# Substitutions in a nanobody against a Pseudomonas CdiI immunity protein domain

Target, a CdiI immunity protein domain-containing protein from Pseudomonas: MLMHPYLNVSYNPSLGHFLGGFDIYDREESLGVELSEYDPECPSDREFLISRFIVKRFAALSYRHKFVLFLVLEEALDSDSSIFSEILEHDPMSPSSLPPGWDEMENPRAFFEDVYLKLSEAWVDDLYKASREDFSTW

Starting nanobody binder, numbered sequentially along the chain: QLQLVESGGGLVQAGGSLRLSCTASGSIGAMGWFRQGPGKEREFVAVIFRSGRLTYYVDSVKGRFTISRDNAKNTLYLQMNSLKSEDTAVYYCAATPYGELLKDYWGKGTRVTVSS

The two are predicted to dock like this:
Amino acid sequence: MLMHPYLNVSYNPSLGHFLGGFDIYDREESLGVELSEYDPECPSDREFLISRFIVKRFAALSYRHKFVLFLVLEEALDSDSSIFSEILEHDPMSPSSLPPGWDEMENPRAFFEDVYLKLSEAWVDDLYKASREDFSTW
Amino acid sequence: QLQLVESGGGLVQAGGSLRLSCTASGSIGAMGWFRQGPGKEREFVAVIFRSGRLTYYVDSVKGRFTISRDNAKNTLYLQMNSLKSEDTAVYYCAATPYGELLKDYWGKGTRVTVSS
Repeated sequence: MLMHPYLNVSYNPSLGHFLGGFDIYDREESLGVELSEYDPECPSDREFLISRFIVKRFAALSYRHKFVLFLVLEEALDSDSSIFSEILEHDPMSPSSLPPGWDEMENPRAFFEDVYLKLSEAWVDDLYKASREDFSTW
Repeated sequence: QLQLVESGGGLVQAGGSLRLSCTASGSIGAMGWFRQGPGKEREFVAVIFRSGRLTYYVDSVKGRFTISRDNAKNTLYLQMNSLKSEDTAVYYCAATPYGELLKDYWGKGTRVTVSS
């Protein structure tokens, strides 16, 4: 059983896990100000956002955790595009917040497709190593 | 319970081709082929992810084997070209349902024999 890297529970990430680095709740004057300088619909800004707040954020994960996380993204991209706009919507019952305007992205799927491309390149060796294993041994 | 059924194995002369199929009883994420030759441990052959865009192969089959999938039919394929005697093995389809990584599902295998 693959365990969460920091908690004594099974590892079961969701699509929202890719957005955790952008949560500005209680950090509006620091992370929020930093993120306000970037437009996630602009390709060059998106490249920076993905590299800094997704690729770097997950760099210390084991190859097995990266594999599970990658499969979550792959299944999401095989789904209806509404899932991507829904994940960016504000939930007033949640103590988490994305930067202003992210819930109004014109093509949120394109952001996650760029995440997929970057991770498939960055994690080539990790994904190959995991793919060769019998997951019952995890 | 997910079921995986392989077919398409057989006897073929070196240099020939075979196409293996694996039909799943339900929708699945990543799918792959493994093989076990006489007196050898099971080894990885190839994997294809759910979207069909990302594939990996063991070096010994790269350029000769092609993995593909038809998600509408829940079917995985392995096109094996330029077969060699060292490809002789029982070929197993394997799949992991998304979100159940500790539950691997395996077919019973299909035998491929490559004669010289």

All structures and changes in binding described here were computed, not measured.

1. With Arg50Met+Leu54Asn in place, the binder was predicted to fall far short of the starting sequence. Arg50 had formed a salt bridge with target Asp78, and Leu54 had rested against target Phe70. The mutant could not be placed reliably on the target. Polar asparagine was plausibly a poor partner for an aromatic ring, but either substitution could have been responsible.

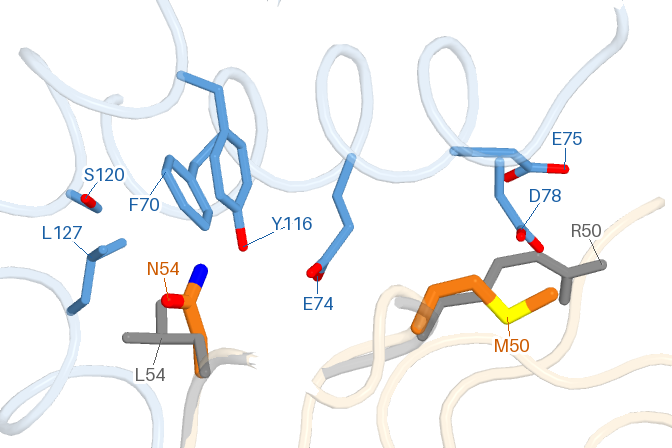
Arg50Met+Leu54Asn laid onto the parent's pose, with old side chains gray, new ones orange and target residues, including Phe70, Glu74 and Asp78, blue. Here and below, any dashes link polar atoms that lie close in one sampled model; some don't hold up in repeat predictions, and the text doesn't count them.

2. As for Tyr56Trp, the binder ended up with weaker predicted binding. Tyr56 had lain against target Leu127 and Tyr128, and the larger indole may not have fitted this helical surface, although the mutant's position was too uncertain to tell.

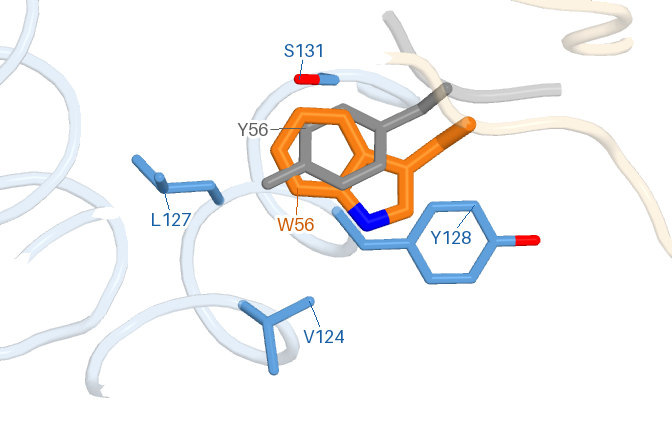
Tyr56Trp with target Val124, Leu127, Tyr128 and Ser131.

3. Asp104Gln was expected to raise affinity greatly, and this mutant became the parent sequence. Both side chains touched target Phe135 and hydrogen-bonded to its backbone, but the aspartate had also held a negative charge near target Asp134. The neutral amide probably relieved that repulsion while preserving the hydrogen bond.

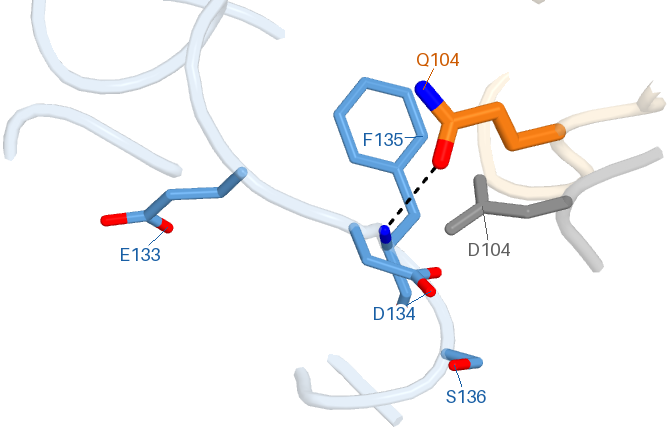
Asp104Gln with target Glu133, Asp134, Phe135 and Ser136.

4. The computed outcome of Arg50Lys was no real change in binding, so arginine stayed. Lysine kept the backbone hydrogen bond to target Glu74, lost contact with Leu77, and paired with Asp78 where arginine had paired with Glu113. Either cation apparently suited this acidic patch.

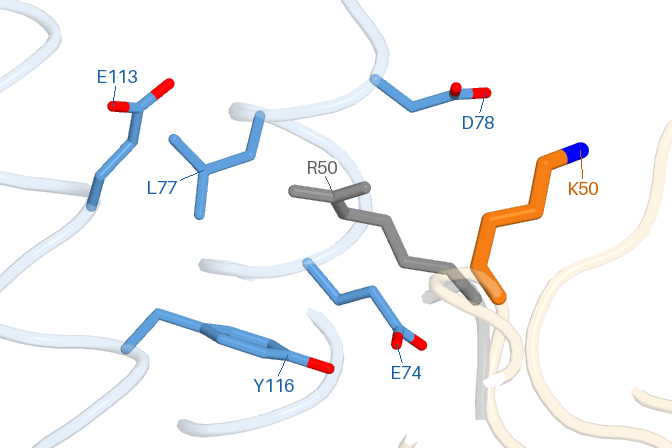
Arg50Lys with target Glu74, Leu77, Asp78 and Glu113.

5. Carrying Val47Gln+Ser51Gly+Leu102Val, the binder was predicted to underperform the parent sequence badly. Gln47 gained a hydrogen bond to target Ser131, and Gly51 a backbone one to Glu74. However, Leu102 had packed against target Leu2, Val68 and Trp138, whereas the shorter valine only grazed the surface. Lost hydrophobic packing may have outweighed the new bonds, though the substitutions were not tested separately.

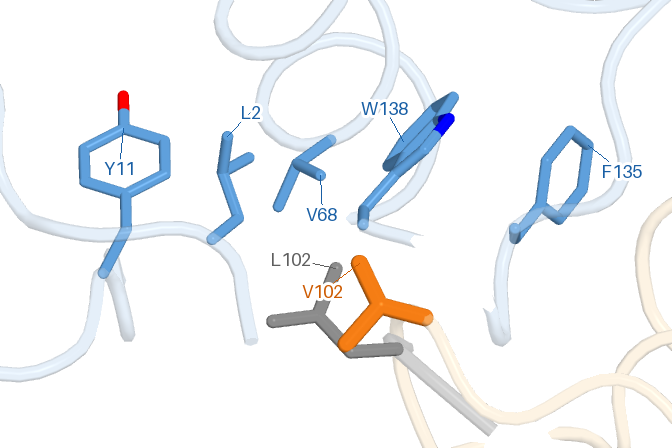
Leu102Val with target Leu2, Val68, Phe135 and Trp138.

6. With Thr96Ala+Tyr98Leu, the binder ended up binding better in the model, and both were carried forward. Thr96 had only brushed the target, and alanine made no lasting contact. Leu98 stayed against target Glu75 but gave up the tyrosine's packing and hydrogen bond with Asp78. That bond seemed dispensable, but the contacts did not explain the gain.

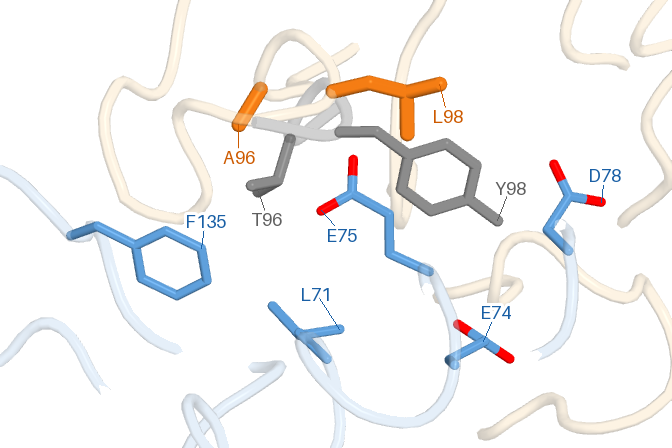
Thr96Ala+Tyr98Leu with target Leu71, Glu75, Asp78 and Phe135.

7. Phe49His+Leu98Arg+Leu102Met was expected to lower affinity sharply. Phe49 had covered target Phe67, Phe70, Leu71 and Glu74; histidine hydrogen-bonded to Glu74 but lost Phe67 and Leu71. Met102 lost target Leu2 and Phe135, while Arg98 gained a salt bridge to Glu75 and a hydrogen bond to Ser79. Taken together, the new polar contacts again seemed a poor exchange for nonpolar packing.

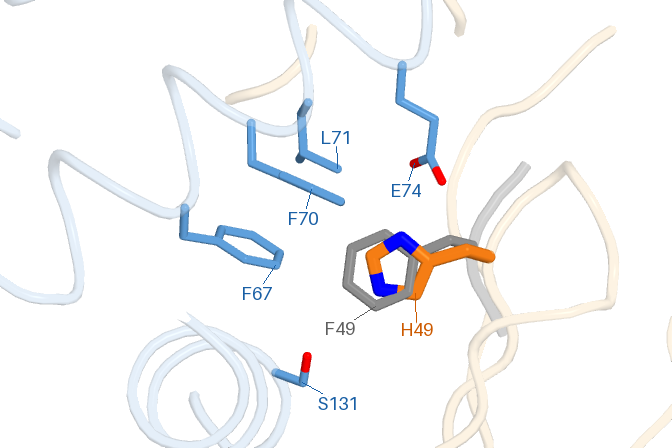
Phe49His with target Phe67, Phe70, Leu71 and Glu74.

8. The outcome of Phe49Ile was a large predicted loss of binding. No trustworthy placement emerged, so the isoleucine's contacts were unknown. Hydrophobicity alone appeared insufficient here, perhaps because a short, branched side chain could not span target Phe67, Phe70 and Leu71 as the flat ring had.

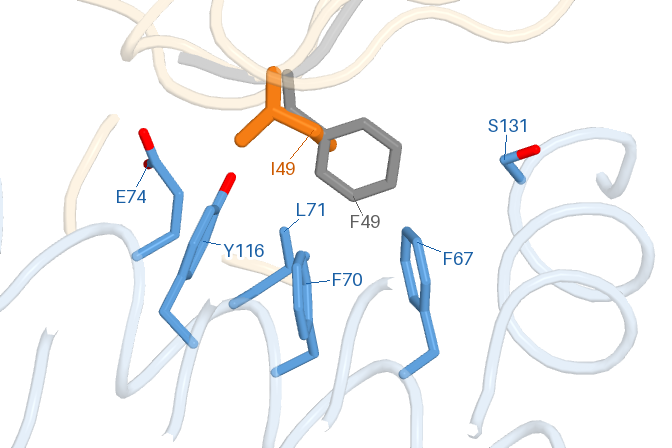
Phe49Ile with target Phe67, Phe70, Leu71 and Glu74.

9. With Pro97Gln in place, the binder was predicted to outperform the parent sequence, and it became the new parent. Neither residue made steady contact with the target. Elsewhere, binder Ala96 reached target Phe135, Leu98 reached Leu71 and Arg50 formed a salt bridge with Glu75, while other contacts, including binder Trp106 with target Asp134, lapsed. Removing proline's backbone constraint may have let the loop settle differently.

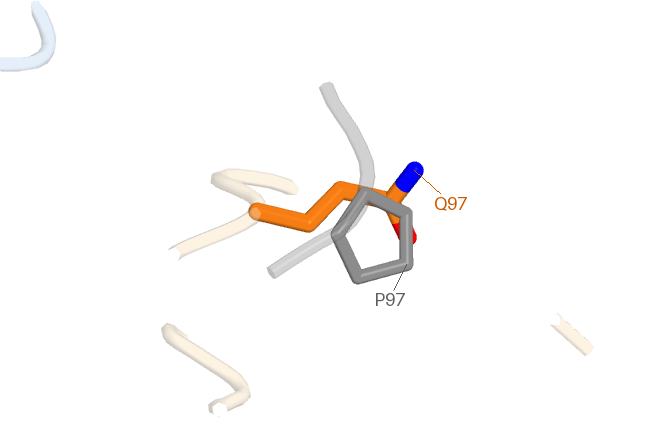
Pro97Gln, with no target residue near enough to draw.

10. As for Arg50His+Ser51His+Arg53Phe, modelled binding ended up about as before, and none was kept. His50 replaced the salt bridges to target Glu75 and Asp78 with a hydrogen bond to Asp78. His51 spread over target Glu74, Leu77, Asp78 and Tyr116, while Phe53 found no stable partner. Gains at one position may have offset losses at another.

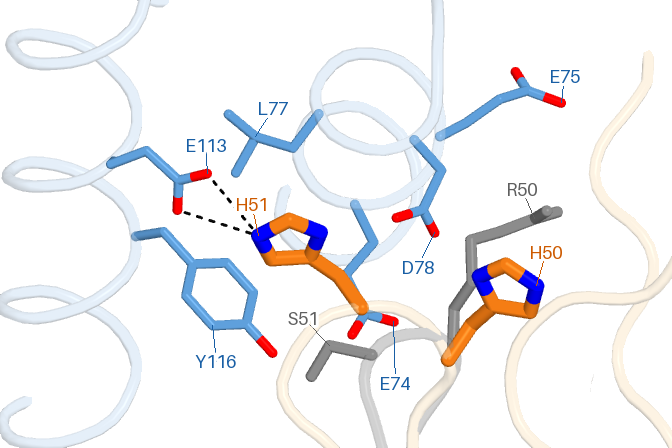
Arg50His+Ser51His with target Glu74, Leu77, Asp78 and Tyr116.

11. Gly99Leu was expected to leave affinity intact and was not retained. Glycine had only skimmed target Asn12, and leucine made no persistent contact, so the added hydrophobic bulk apparently had nothing to lie against.

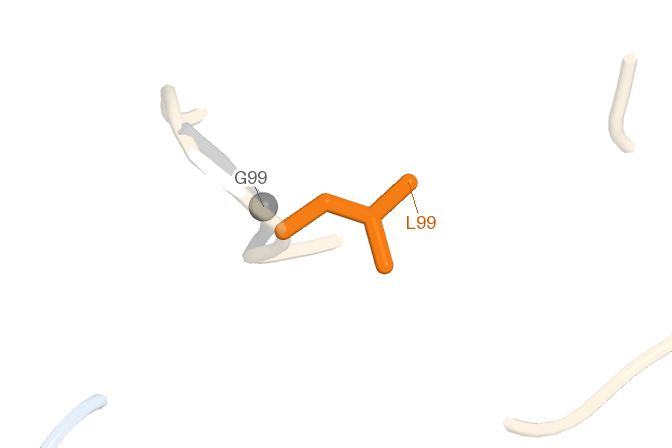
Gly99Leu, with no target residue near enough to draw.

12. The predicted outcome of Arg50Thr was essentially unchanged binding, and arginine again stayed. Threonine lost the salt bridges to target Glu75 and Asp78 but kept the backbone hydrogen bond to Glu74 and added one from its side chain. Binder Arg53 meanwhile paired with target Glu113. A positive charge at position 50 therefore seemed replaceable.

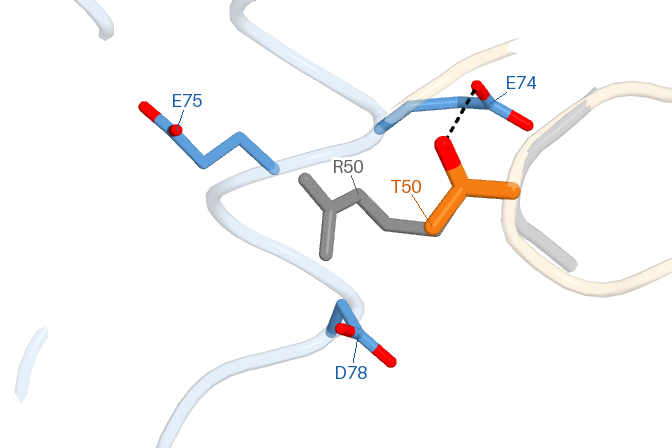
Arg50Thr with target Glu74, Glu75 and Asp78.

13. With Leu101Ile in place, the binder matched the parent sequence in predicted binding, and the parent stood. Leucine had touched only target Met1, and isoleucine scarcely reached Met1 and Ser10, suggesting a peripheral position that contributed little.

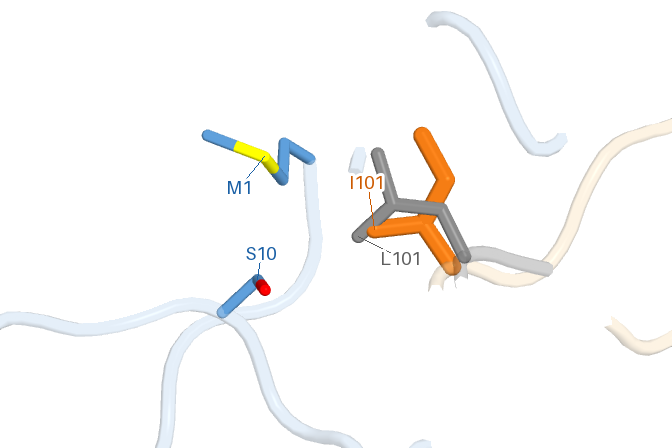
Leu101Ile with target Met1 and Ser10.

14. As for Ile28Thr+Ser51Phe+Leu101Gly, the binder ended up with stronger predicted binding, and all three were carried forward. Phe51 exchanged the serine's hydrogen bonds to target Glu74 and Tyr116 for packing across Glu74, Leu77, Asp78 and Tyr116. Position 28 had no steady contact before or after, and Gly101 made only glancing ones, while binder Leu102 gained target Val68. The aromatic ring offered the most direct explanation, but its effect was not isolated.

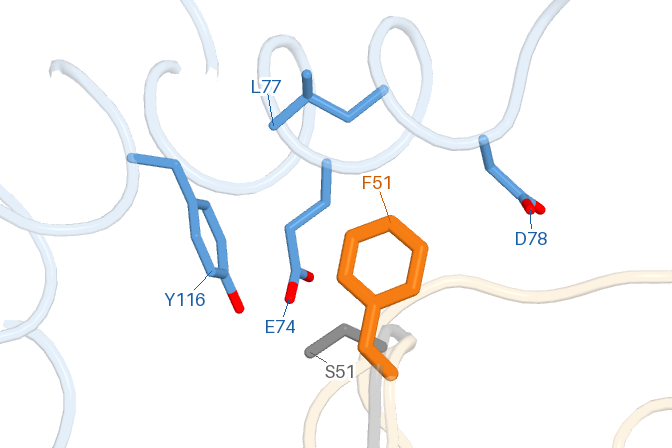
Ser51Phe with target Glu74, Leu77, Asp78 and Tyr116.

15. Leu98Met was expected to leave affinity much as it was, so leucine remained. Leucine had contacted target Leu71, Val72 and Glu75, whereas methionine lay along the same helix at Val68 and Leu71. One patch of nonpolar contact probably made up for the other.

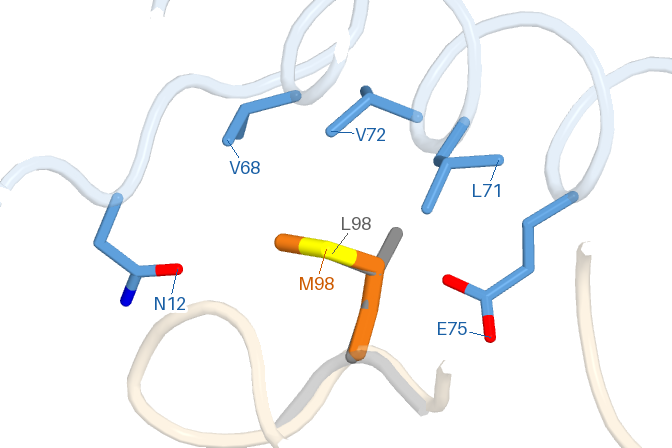
Leu98Met with target Val68, Leu71, Val72 and Glu75.

16. The outcome of Leu54Ile was no appreciable change in computed binding, and it was not adopted. Both isomers sat against target Phe70, which suggested that this contact tolerated a change in branching when size and hydrophobicity were preserved.

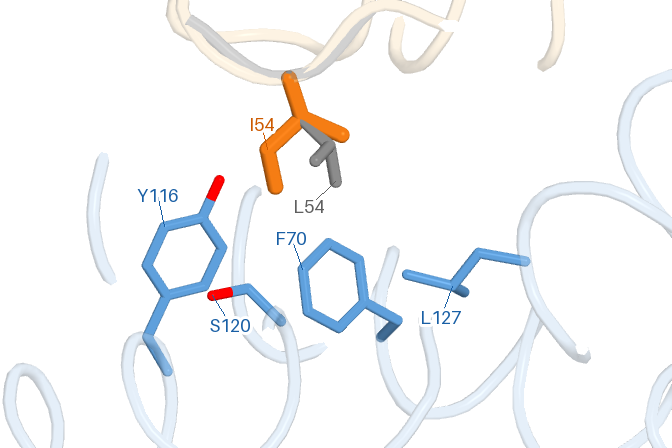
Leu54Ile with target Phe70, Tyr116, Ser120 and Leu127.

17. With Lys103Ile in place, the binder was predicted to perform far below the parent sequence. Lys103 had made only marginal contact with target Phe135, and the mutant had no dependable binding orientation, so the contacts did not account for the loss. A β-branched residue may have disturbed the loop that presents binder Leu102 and Gln104.

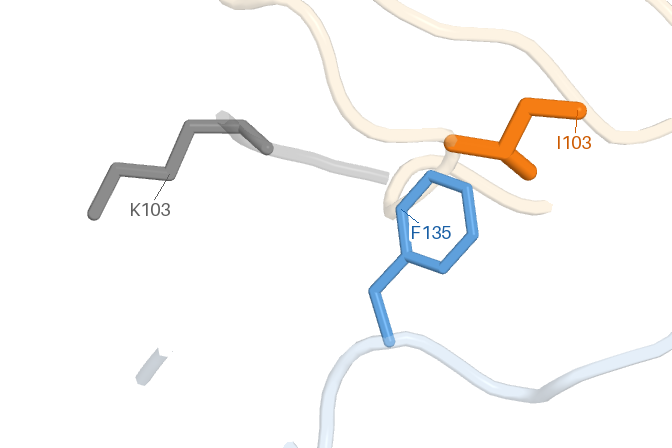
Lys103Ile laid onto the parent's pose, with target Phe135.

18. As for Phe51Ser+Gly101Leu+Gln104Lys, the binder ended up binding far worse in the model. Ser51 recovered its hydrogen bonds but surrendered the ring's broad packing, and Leu101 held no steady contact. Lys104 still touched target Phe135, but hydrogen-bonded to the backbone of Ser131 and Glu133 instead of Glu133 and Phe135. The salt bridge from binder Arg42 to target Asp134 also disappeared. Lost packing and rearranged polar contacts could both have contributed.

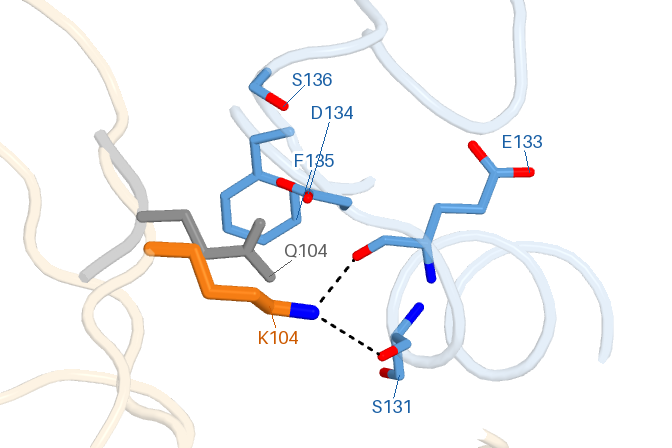
Gln104Lys with target Ser131, Glu133, Asp134 and Phe135.

The best design overall was mutant 14, which carried Ile28Thr+Ser51Phe+Thr96Ala+Pro97Gln+Tyr98Leu+Leu101Gly+Asp104Gln. It was predicted to bind far better than the starting sequence, through a confidently modelled interface.

Final sequence: QLQLVESGGGLVQAGGSLRLSCTASGSTGAMGWFRQGPGKEREFVAVIFRFGRLTYYVDSVKGRFTISRDNAKNTLYLQMNSLKSEDTAVYYCAAAQLGEGLKQYWGKGTRVTVSS

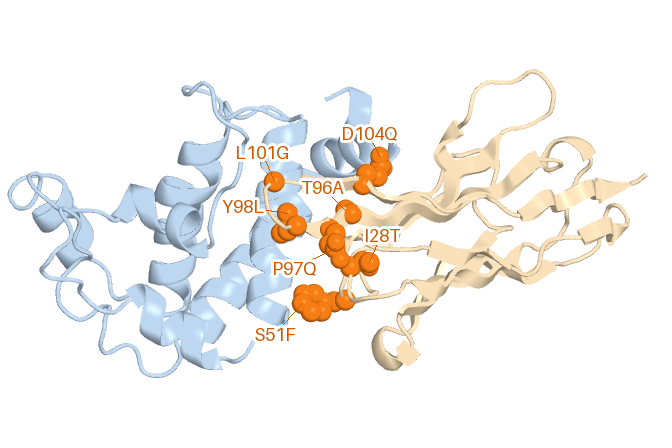
The whole final complex, with the target pale blue, the binder pale orange and side chains that differ from the start as orange spheres.

Overall, the predictions favored a binder that covered the target's helices with hydrophobic side chains. These were phenylalanine at binder position 49 against target Phe67, Phe70 and Leu71, leucine or isoleucine at 54 against Phe70, leucine or methionine at 98 against Leu71, and tyrosine at 56 against Leu127 and Tyr128. Mutants with several substitutions also pointed, less directly, to phenylalanine at 51 near target Leu77 and Tyr116, and leucine at 102 near Val68 and Trp138.

Among the binder's polar positions, the predictions favored neutral glutamine at 104, bonded to the target backbone beside Asp134, and glutamine over proline at 97. Position 50 accepted arginine, lysine or threonine, each keeping the backbone hydrogen bond to target Glu74. The models argued against a negative charge at binder position 104, isoleucine at 49 or 103, tryptophan at 56, and giving up hydrophobic packing for extra hydrogen bonds or salt bridges.